Point mutations in a minibinder designed against an SCP2 domain-containing protein

The starting design is an 85-residue minibinder that rests its second and third helices against a largely helical surface of an SCP2 domain-containing protein from Bacillota. All structures and binding effects described here are computed, and none is measured.

Target sequence, possibly one domain of the full protein: MAIKDELQQLANIMESSPEPISTLNAVYQFNVKDDCAYQVSFQEGVVEVAEGVVVPPDCTLILNENNLRKLLNDELNATMAFMTGSLKVEGKMGLALKLQEILKKYTR

Starting binder sequence: SLEARKEKMIKRVEKAMKKVEKAIEKEIKNEEDKAELRRALAHLKEVLEKFKKVDDEKAVNIFEKNGKKLVKLVLKEQEELKASQ

Structure prediction before any mutation:
Amino acid sequence: MAIKDELQQLANIMESSPEPISTLNAVYQFNVKDDCAYQVSFQEGVVEVAEGVVVPPDCTLILNENNLRKLLNDELNATMAFMTGSLKVEGKMGLALKLQEILKKYTR
Amino acid sequence: SLEARKEKMIKRVEKAMKKVEKAIEKEIKNEEDKAELRRALAHLKEVLEKFKKVDDEKAVNIFEKNGKKLVKLVLKEQEELKASQ
């Protein structure tokens, strides 16, 4: 399944049960190594997925495709990935950590 | 020495944590901004505990480099939140 399709599927799940994202207003950018950038925008319970850079993001996560899939499925130890350099974060670190917290609520 | 480098970095992370704790307690008024800083503080605590257990020079080099980046990002975020209120 393509990265964009996985992000869109997650966005649909989040919109169908929006309580964990209800107060989140932010643009996340995923710079996926050897792939394009993807933006996931949260505003008032609406989740939009775009390919490429369409607006300035609040938080950018740089990682490879495998680690992105692990992150989205709550299988990535984000702290260790950050400390080892396999995940790089630009912008607001608190937003990156909030995203991880939110993803736990939509995965097991 | 390797242990001196570790101790210096531990103290740097601890100093950053104290600044964030003070900001949450006394300087930031917005509750969502406090929650954002509490998440960053919890991350600093986790990094500190993992770094204390590292004893290989190669691992210390990596953790030191990325720990400095983390401290910079968190302190910058704190300052931006204070300035915006």
């Amino acid at each position: 399944m393509a990265i964009k399709d996985e992000l869109q599927q997650l966005a649909n799940i989040m919109e169908s049960s929006p309580e964990p994202i209800s107060t989140l207003n932010a643009v996340y950018q995923f710079n996926v190594k050897d792939d394009c950038a993807y933006q996931v925008s949260f505003q008032e319970g609406v989740v939009e997925v775009a390919e490429g850079v369409v607006v300035p993001p609040d938080c950018t996560l740089i990682l490879n495709e495998n680690n992105l899939r692990k992150l989205l499925n709550d299988e990535l130890n984000a702290t260790m990935a950050f400390m080892t350099g396999s995940l790089k974060v630009e912008g607001k670190m608190g937003l990156a950590l909030k995203l991880q917290e939110i993803l736990k609520k939509y995965t097991r | 020495s390797l242990e001196a480098r570790k101790e210096k970095m531990i103290k740097r992370v601890e100093k950053a944590m104290k600044k964030v704790e003070k900001a949450i307690e006394k300087e930031i008024k917005n509750e969502e901004d406090k929650a954002e800083l509490r998440r960053a503080l919890a991350h600093l605590k986790e990094v500190l505990e993992k770094f204390k257990k590292v004893d290989d020079e190669k691992a210390v080099n990596i953790f030191e480099k990325n720990g400095k980046k983390l401290v910079k990002l968190v302190l910058k975020e704190q300052e931006e939140l204070k300035a915006s209120q």

Target residues are labelled as such throughout, and all others belong to the binder. On helix 2, E36 lies against target G94, while R39 runs along target L97 and K98 and forms a salt bridge with target E101. H43 and E46 both hydrogen-bond to target T79, V47 meets target M83, and K50 meets target M80. On helix 3, I62, F63, N66 and L70 together cover target M80, F82, M83, T84 and M93, and E77 hydrogen-bonds to the backbone of target M93 and G94. Each round makes one mutation in the template, the best design so far.

Round 1 makes H43S in helix 2, replacing a histidine that hydrogen-bonds to target T79 and touches target M93 and L97. The mutation is predicted to be strongly beneficial and enters the template. Serine keeps the hydrogen bond and the contact with target L97 but does not reach target M93. Nearby, E46 moves its hydrogen bond to target N77, and K69 meets target F82. The smaller residue probably lets the surfaces settle together while still satisfying the threonine hydroxyl.

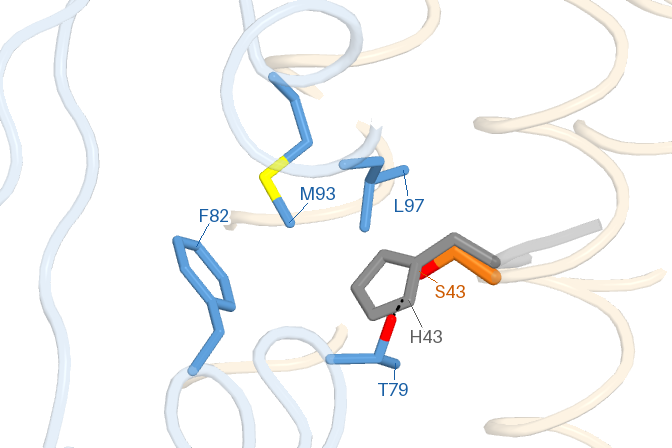
H43S with the old side chain in gray, the new one in orange, and target T79, F82, M93 and L97 in blue. Throughout, dashed lines are the polar contacts of just the one model drawn; the text counts only contacts that most of the models share.

Round 2 tests N66T in helix 3, where asparagine sits against target F82 and M83 and hydrogen-bonds to the latter's backbone. The variant is a much poorer predicted binder. It cannot be placed reliably on the target, so its contacts are unknown. Threonine is shorter and branches close to the helix, and it may be unable to reach the target backbone.

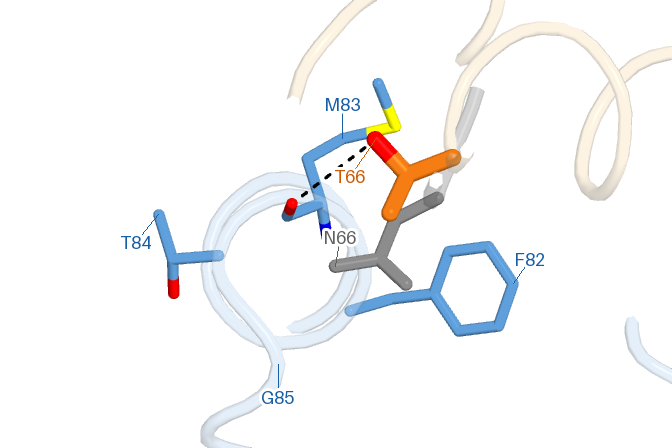
N66T with target F82, M83, T84 and G85.

In round 3, E32D shortens a helix 2 glutamate that forms a salt bridge with target K98. This is predicted to be deleterious. Aspartate makes no lasting contact with the target, and E77 loses its contacts with target K92 and M93. Since the charge is unchanged, the likely cause is the reach lost with one methylene group.

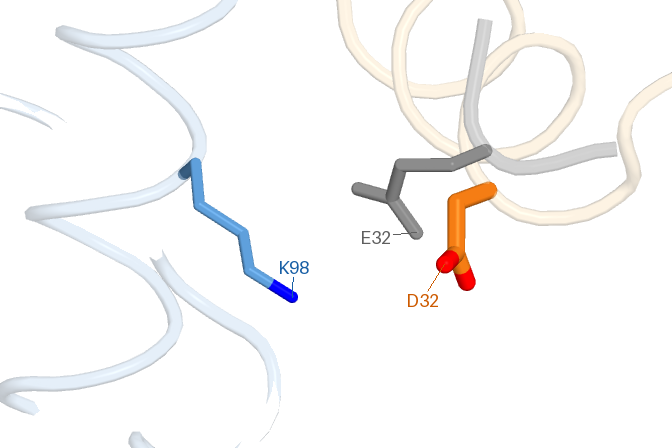
E32D with target K98.

Round 4 introduces E46R in helix 2, where glutamate hydrogen-bonds to target N77 and lies against target T79 and M80. The result is a poorer predicted binder. Arginine touches target N77 and M80 but gives up the hydrogen bond and the contact with target T79. The site may prefer a hydrogen-bond acceptor, which the arginine side chain cannot supply.

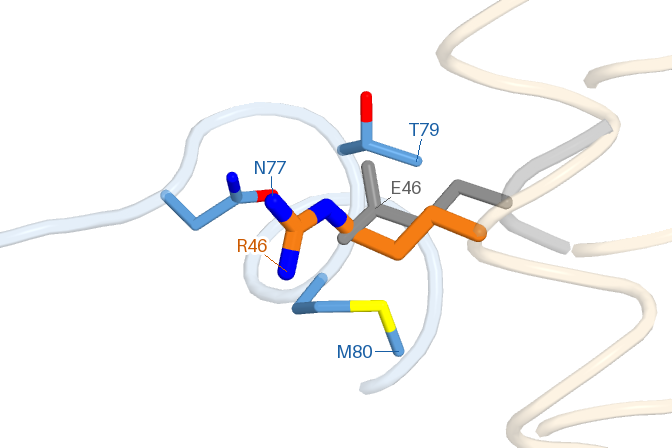
E46R with target N77, T79 and M80.

Round 5 makes G67L at a helix 3 glycine that only grazes target M83. The mutation is predicted to be strongly deleterious. Leucine does contact that methionine, but E46, N66 and E77 no longer rest on target T79, F82 and K92, respectively. The added bulk probably acts as a wedge, gaining a local contact at the expense of the wider fit.

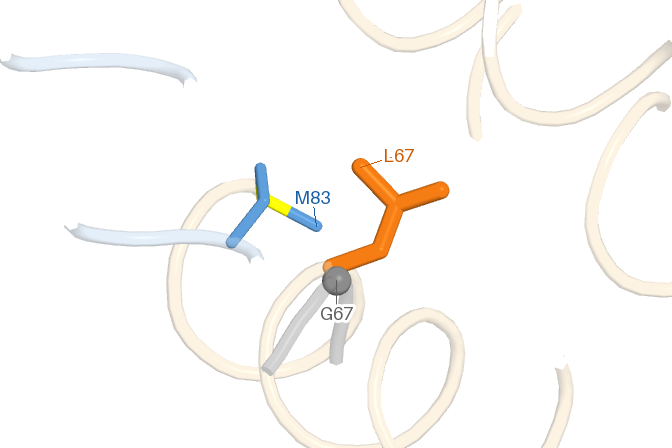
G67L with target M83.

In round 6, K50R exchanges the helix 2 lysine lying on target M80 for another basic residue. The change is predicted to be neutral, and the template keeps lysine. Arginine touches the same methionine, suggesting that the two long, charged side chains serve about equally here.

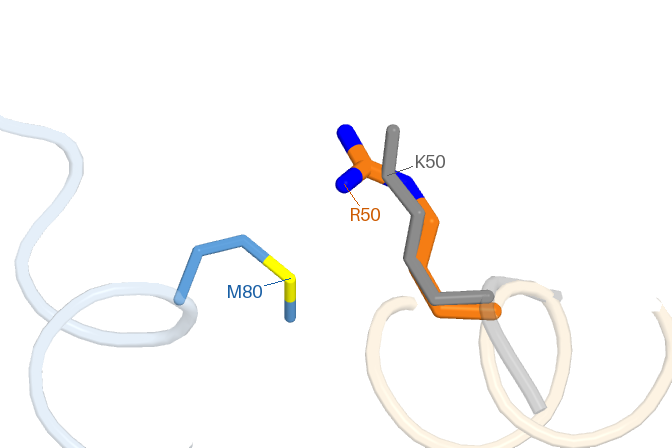
K50R with target M80.

Round 7 tests R39F in helix 2. The arginine lies along target L97 and K98, close to the lysine's positive charge, and pairs with target E101. The variant is a much poorer predicted binder. Phenylalanine contacts target L97, Q100, E101 and K104, while E36, E46 and L70 each lose a contact. The new packing apparently cannot make up for the missing salt bridge and the altered fit.

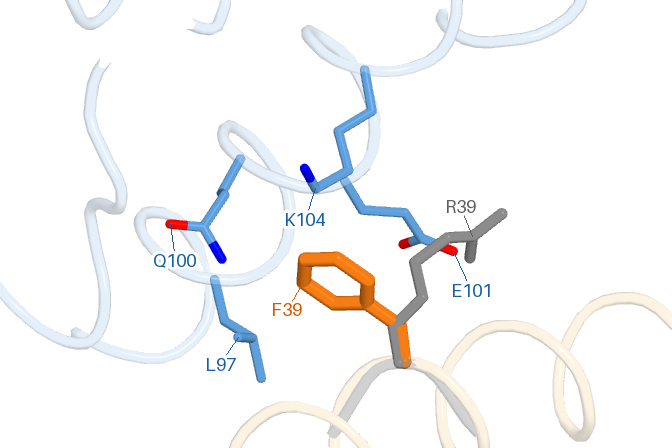
R39F with target L97, Q100, E101 and K104, the earlier binder superposed on the new pose.

Round 8 returns to the lysine on target M80 with K50L. This is predicted to be beneficial, and the template now carries H43S and K50L. Leucine touches both target M80 and M83. In addition, F51 reaches target M83 and F63 reaches target T84, although E46 leaves target M80. A branched hydrocarbon probably suits this methionine patch better than the charged tip of lysine or arginine.

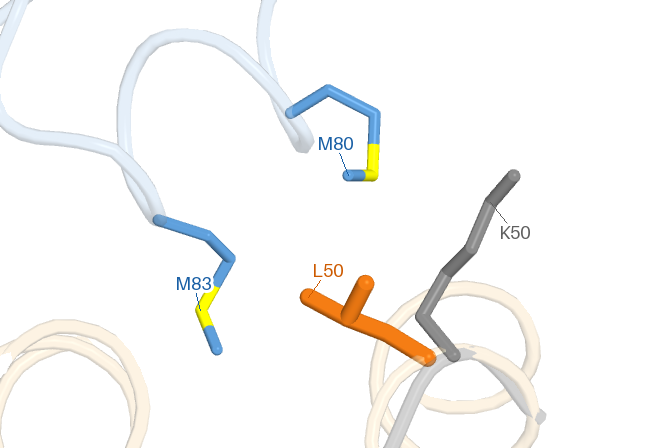
K50L with target M80 and M83.

In round 9, F63Y adds a hydroxyl to the helix 3 ring that covers target M83 and T84. The mutation is predicted to be neutral and is not retained. Tyrosine makes the same contacts, so the shared ring seems to be what matters. A salt bridge also appears between binder E80 and target K92, with no evident net benefit.

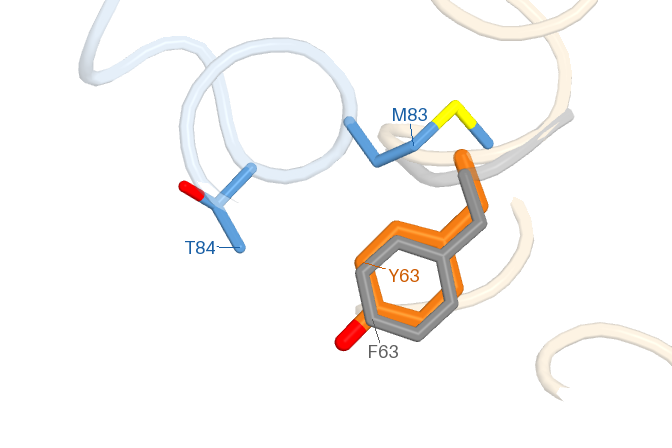
F63Y with target M83 and T84.

Round 10 makes R39E, reversing the charge of the residue that lies beside target L97 and K98 and pairs with target E101. The effect is predicted to be strongly deleterious. Glutamate only brushes target Q100 and E101. E32 loses its salt bridge, and E36 and S43 part from target G94 and L97, respectively. An acid might seem a good neighbor for target K98, but losing the pairing with target E101, and perhaps repelling it, appears to count for more.

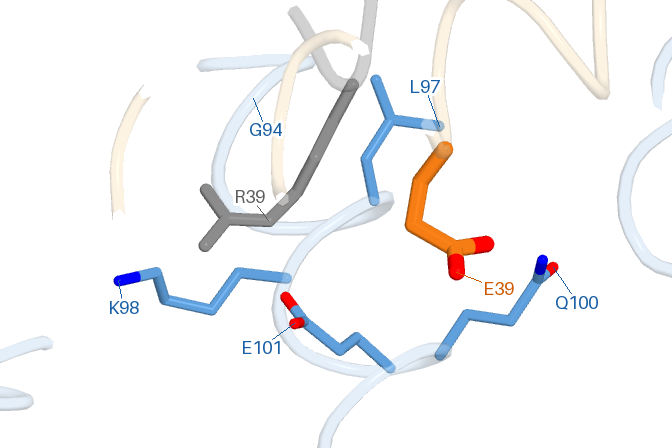
R39E with target G94, L97, K98, Q100 and E101.

Round 11 introduces E77V in helix 3. In the current template, this glutamate touches target K92 and hydrogen-bonds to the backbone of target G94. A much poorer predicted binder results. Valine scarcely reaches target G94, E36 loses contact with that glycine, and R39 leaves target L97. Backbone amides near the start of a helix are good partners for a carboxylate, so the glutamate probably anchors this edge of the interface in a way valine cannot.

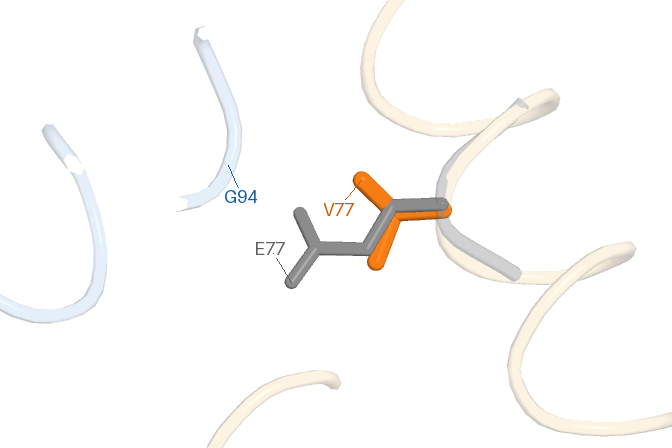
E77V with target G94, the earlier binder superposed on the new pose.

In round 12, S43R replaces the serine that hydrogen-bonds to target T79 and touches target L97. The mutation is predicted to be deleterious. Arginine keeps both interactions and adds a hydrogen bond to target Q100, but E46 switches its own from target N77 back to target T79. Histidine gives the same E46 arrangement, which suggests that a large residue at position 43 imposes a less favorable fit.

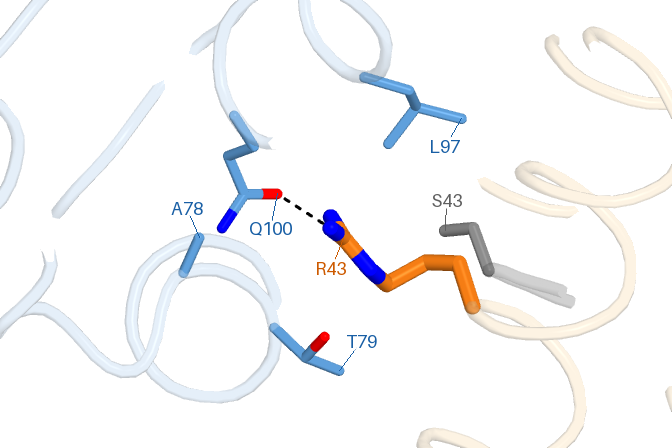
S43R with target A78, T79, L97 and Q100.

Round 13 tests E36V at the helix 2 glutamate resting on target G94. The variant is a poorer predicted binder. Valine contacts target L97 instead, while S43 loses that leucine and R39 moves off target K98. The new hydrophobic contact may come at the cost of displacing these neighbors.

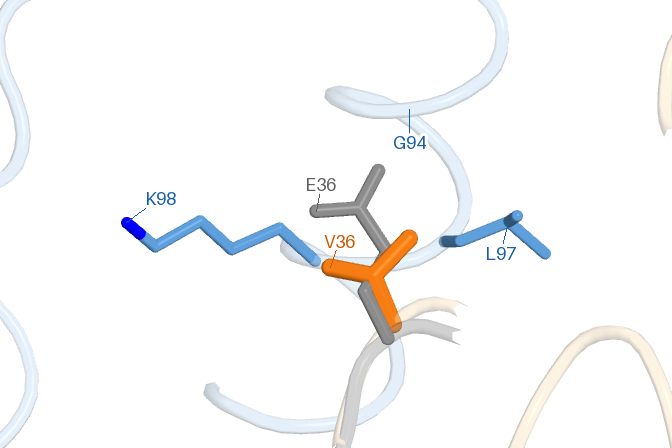
E36V with target G94, L97 and K98, the earlier binder superposed on the new pose.

Round 14 makes K69Y in helix 3, where lysine lies against target F82. This is predicted to be deleterious. Tyrosine touches the same ring and no other contact changes, so the contacts do not explain the result.

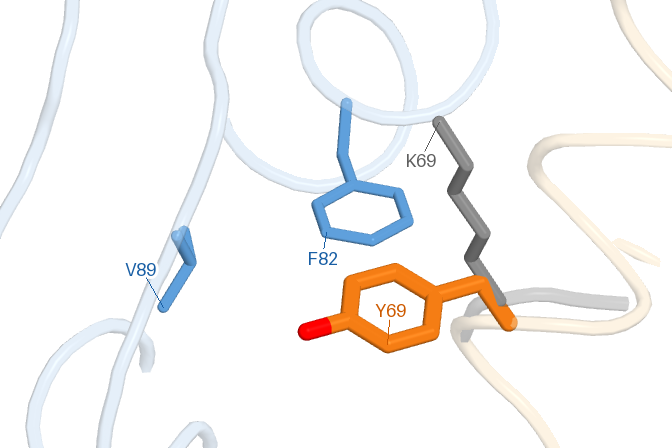
K69Y with target F82 and V89.

In round 15, R39D puts a short acid in place of the arginine that spans target L97, K98 and E101. The variant is a much poorer predicted binder. Aspartate holds no stable contact with the target, and E32, E36 and S43 suffer the same losses as with R39E. Taken together, the substitutions at this position suggest a need for arginine's combination of length and positive charge.

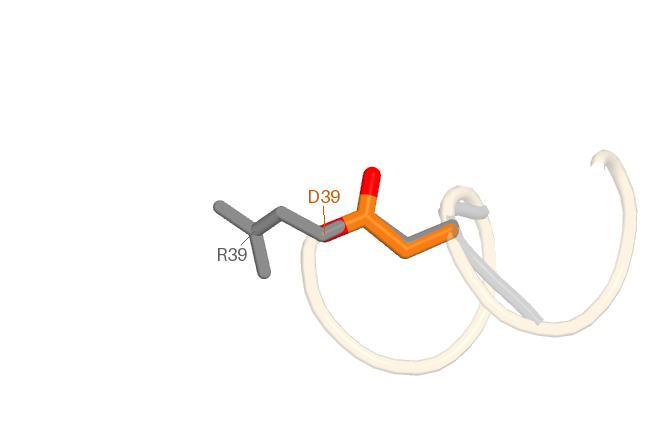
R39D with the earlier binder superposed on the new pose and no target residue drawn.

Round 16 introduces L73S in helix 3, where leucine contacts target F82. The mutation is predicted to be beneficial and joins the template. Serine makes only a glancing contact with target M93. R39 now packs against its salt-bridge partner, target E101, while E36, S43 and L70 stop packing against target G94, T79 and M93, respectively. Removing bulk may let the helices reseat, but the contacts offer no clear explanation.

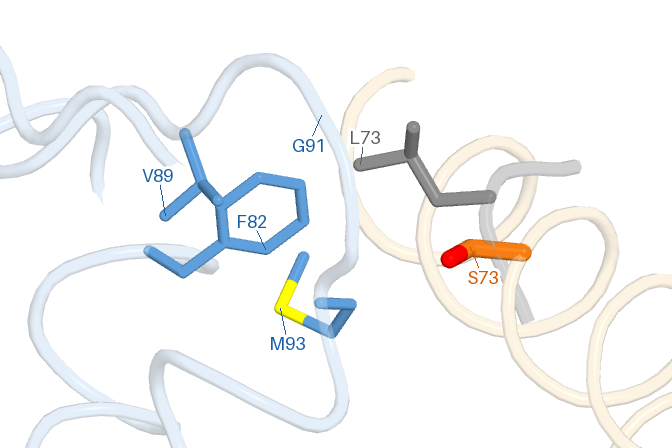
L73S with target F82, V89, G91 and M93.

The best design overall carries H43S, K50L and L73S. It is a much better predicted binder than the starting design, and its interface is modelled with confidence.

Final binder sequence: SLEARKEKMIKRVEKAMKKVEKAIEKEIKNEEDKAELRRALASLKEVLELFKKVDDEKAVNIFEKNGKKLVKSVLKEQEELKASQ

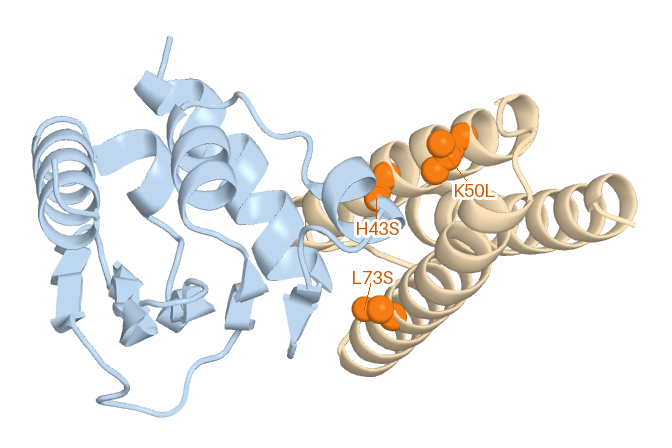
The final complex, with the target in pale blue, the binder in pale orange and the side chains that differ from the start as orange spheres.

The predictions favor a binder that covers target M80, F82, M83 and T84 with mostly nonpolar side chains, here V47, L50, F51, I62, F63 and L70. Leucine is preferred to a basic residue at position 50, and either phenylalanine or tyrosine serves at 63. Added bulk is often disfavored, even when it makes new contacts: serine is preferred at 43 and 73, glycine to leucine at 67, and lysine to tyrosine at 69.

Around this patch, the predictions favor polar side chains with the reach and chemistry to meet particular partners. These are arginine at 39 for target E101, serine at 43 for target T79, glutamate at 46 for target N77, asparagine at 66 for the backbone of target F82 and M83, and glutamate at 77 for the backbone of target M93 and G94. Glutamate is also preferred to the alternatives tried at 32 and 36, although in the final model E32 rests on target T23 and E36 has left target G94. The changes predicted to cost most are an acid or phenylalanine at 39, leucine at 67, and short, branched residues in place of the backbone-binding side chains at 66 and 77.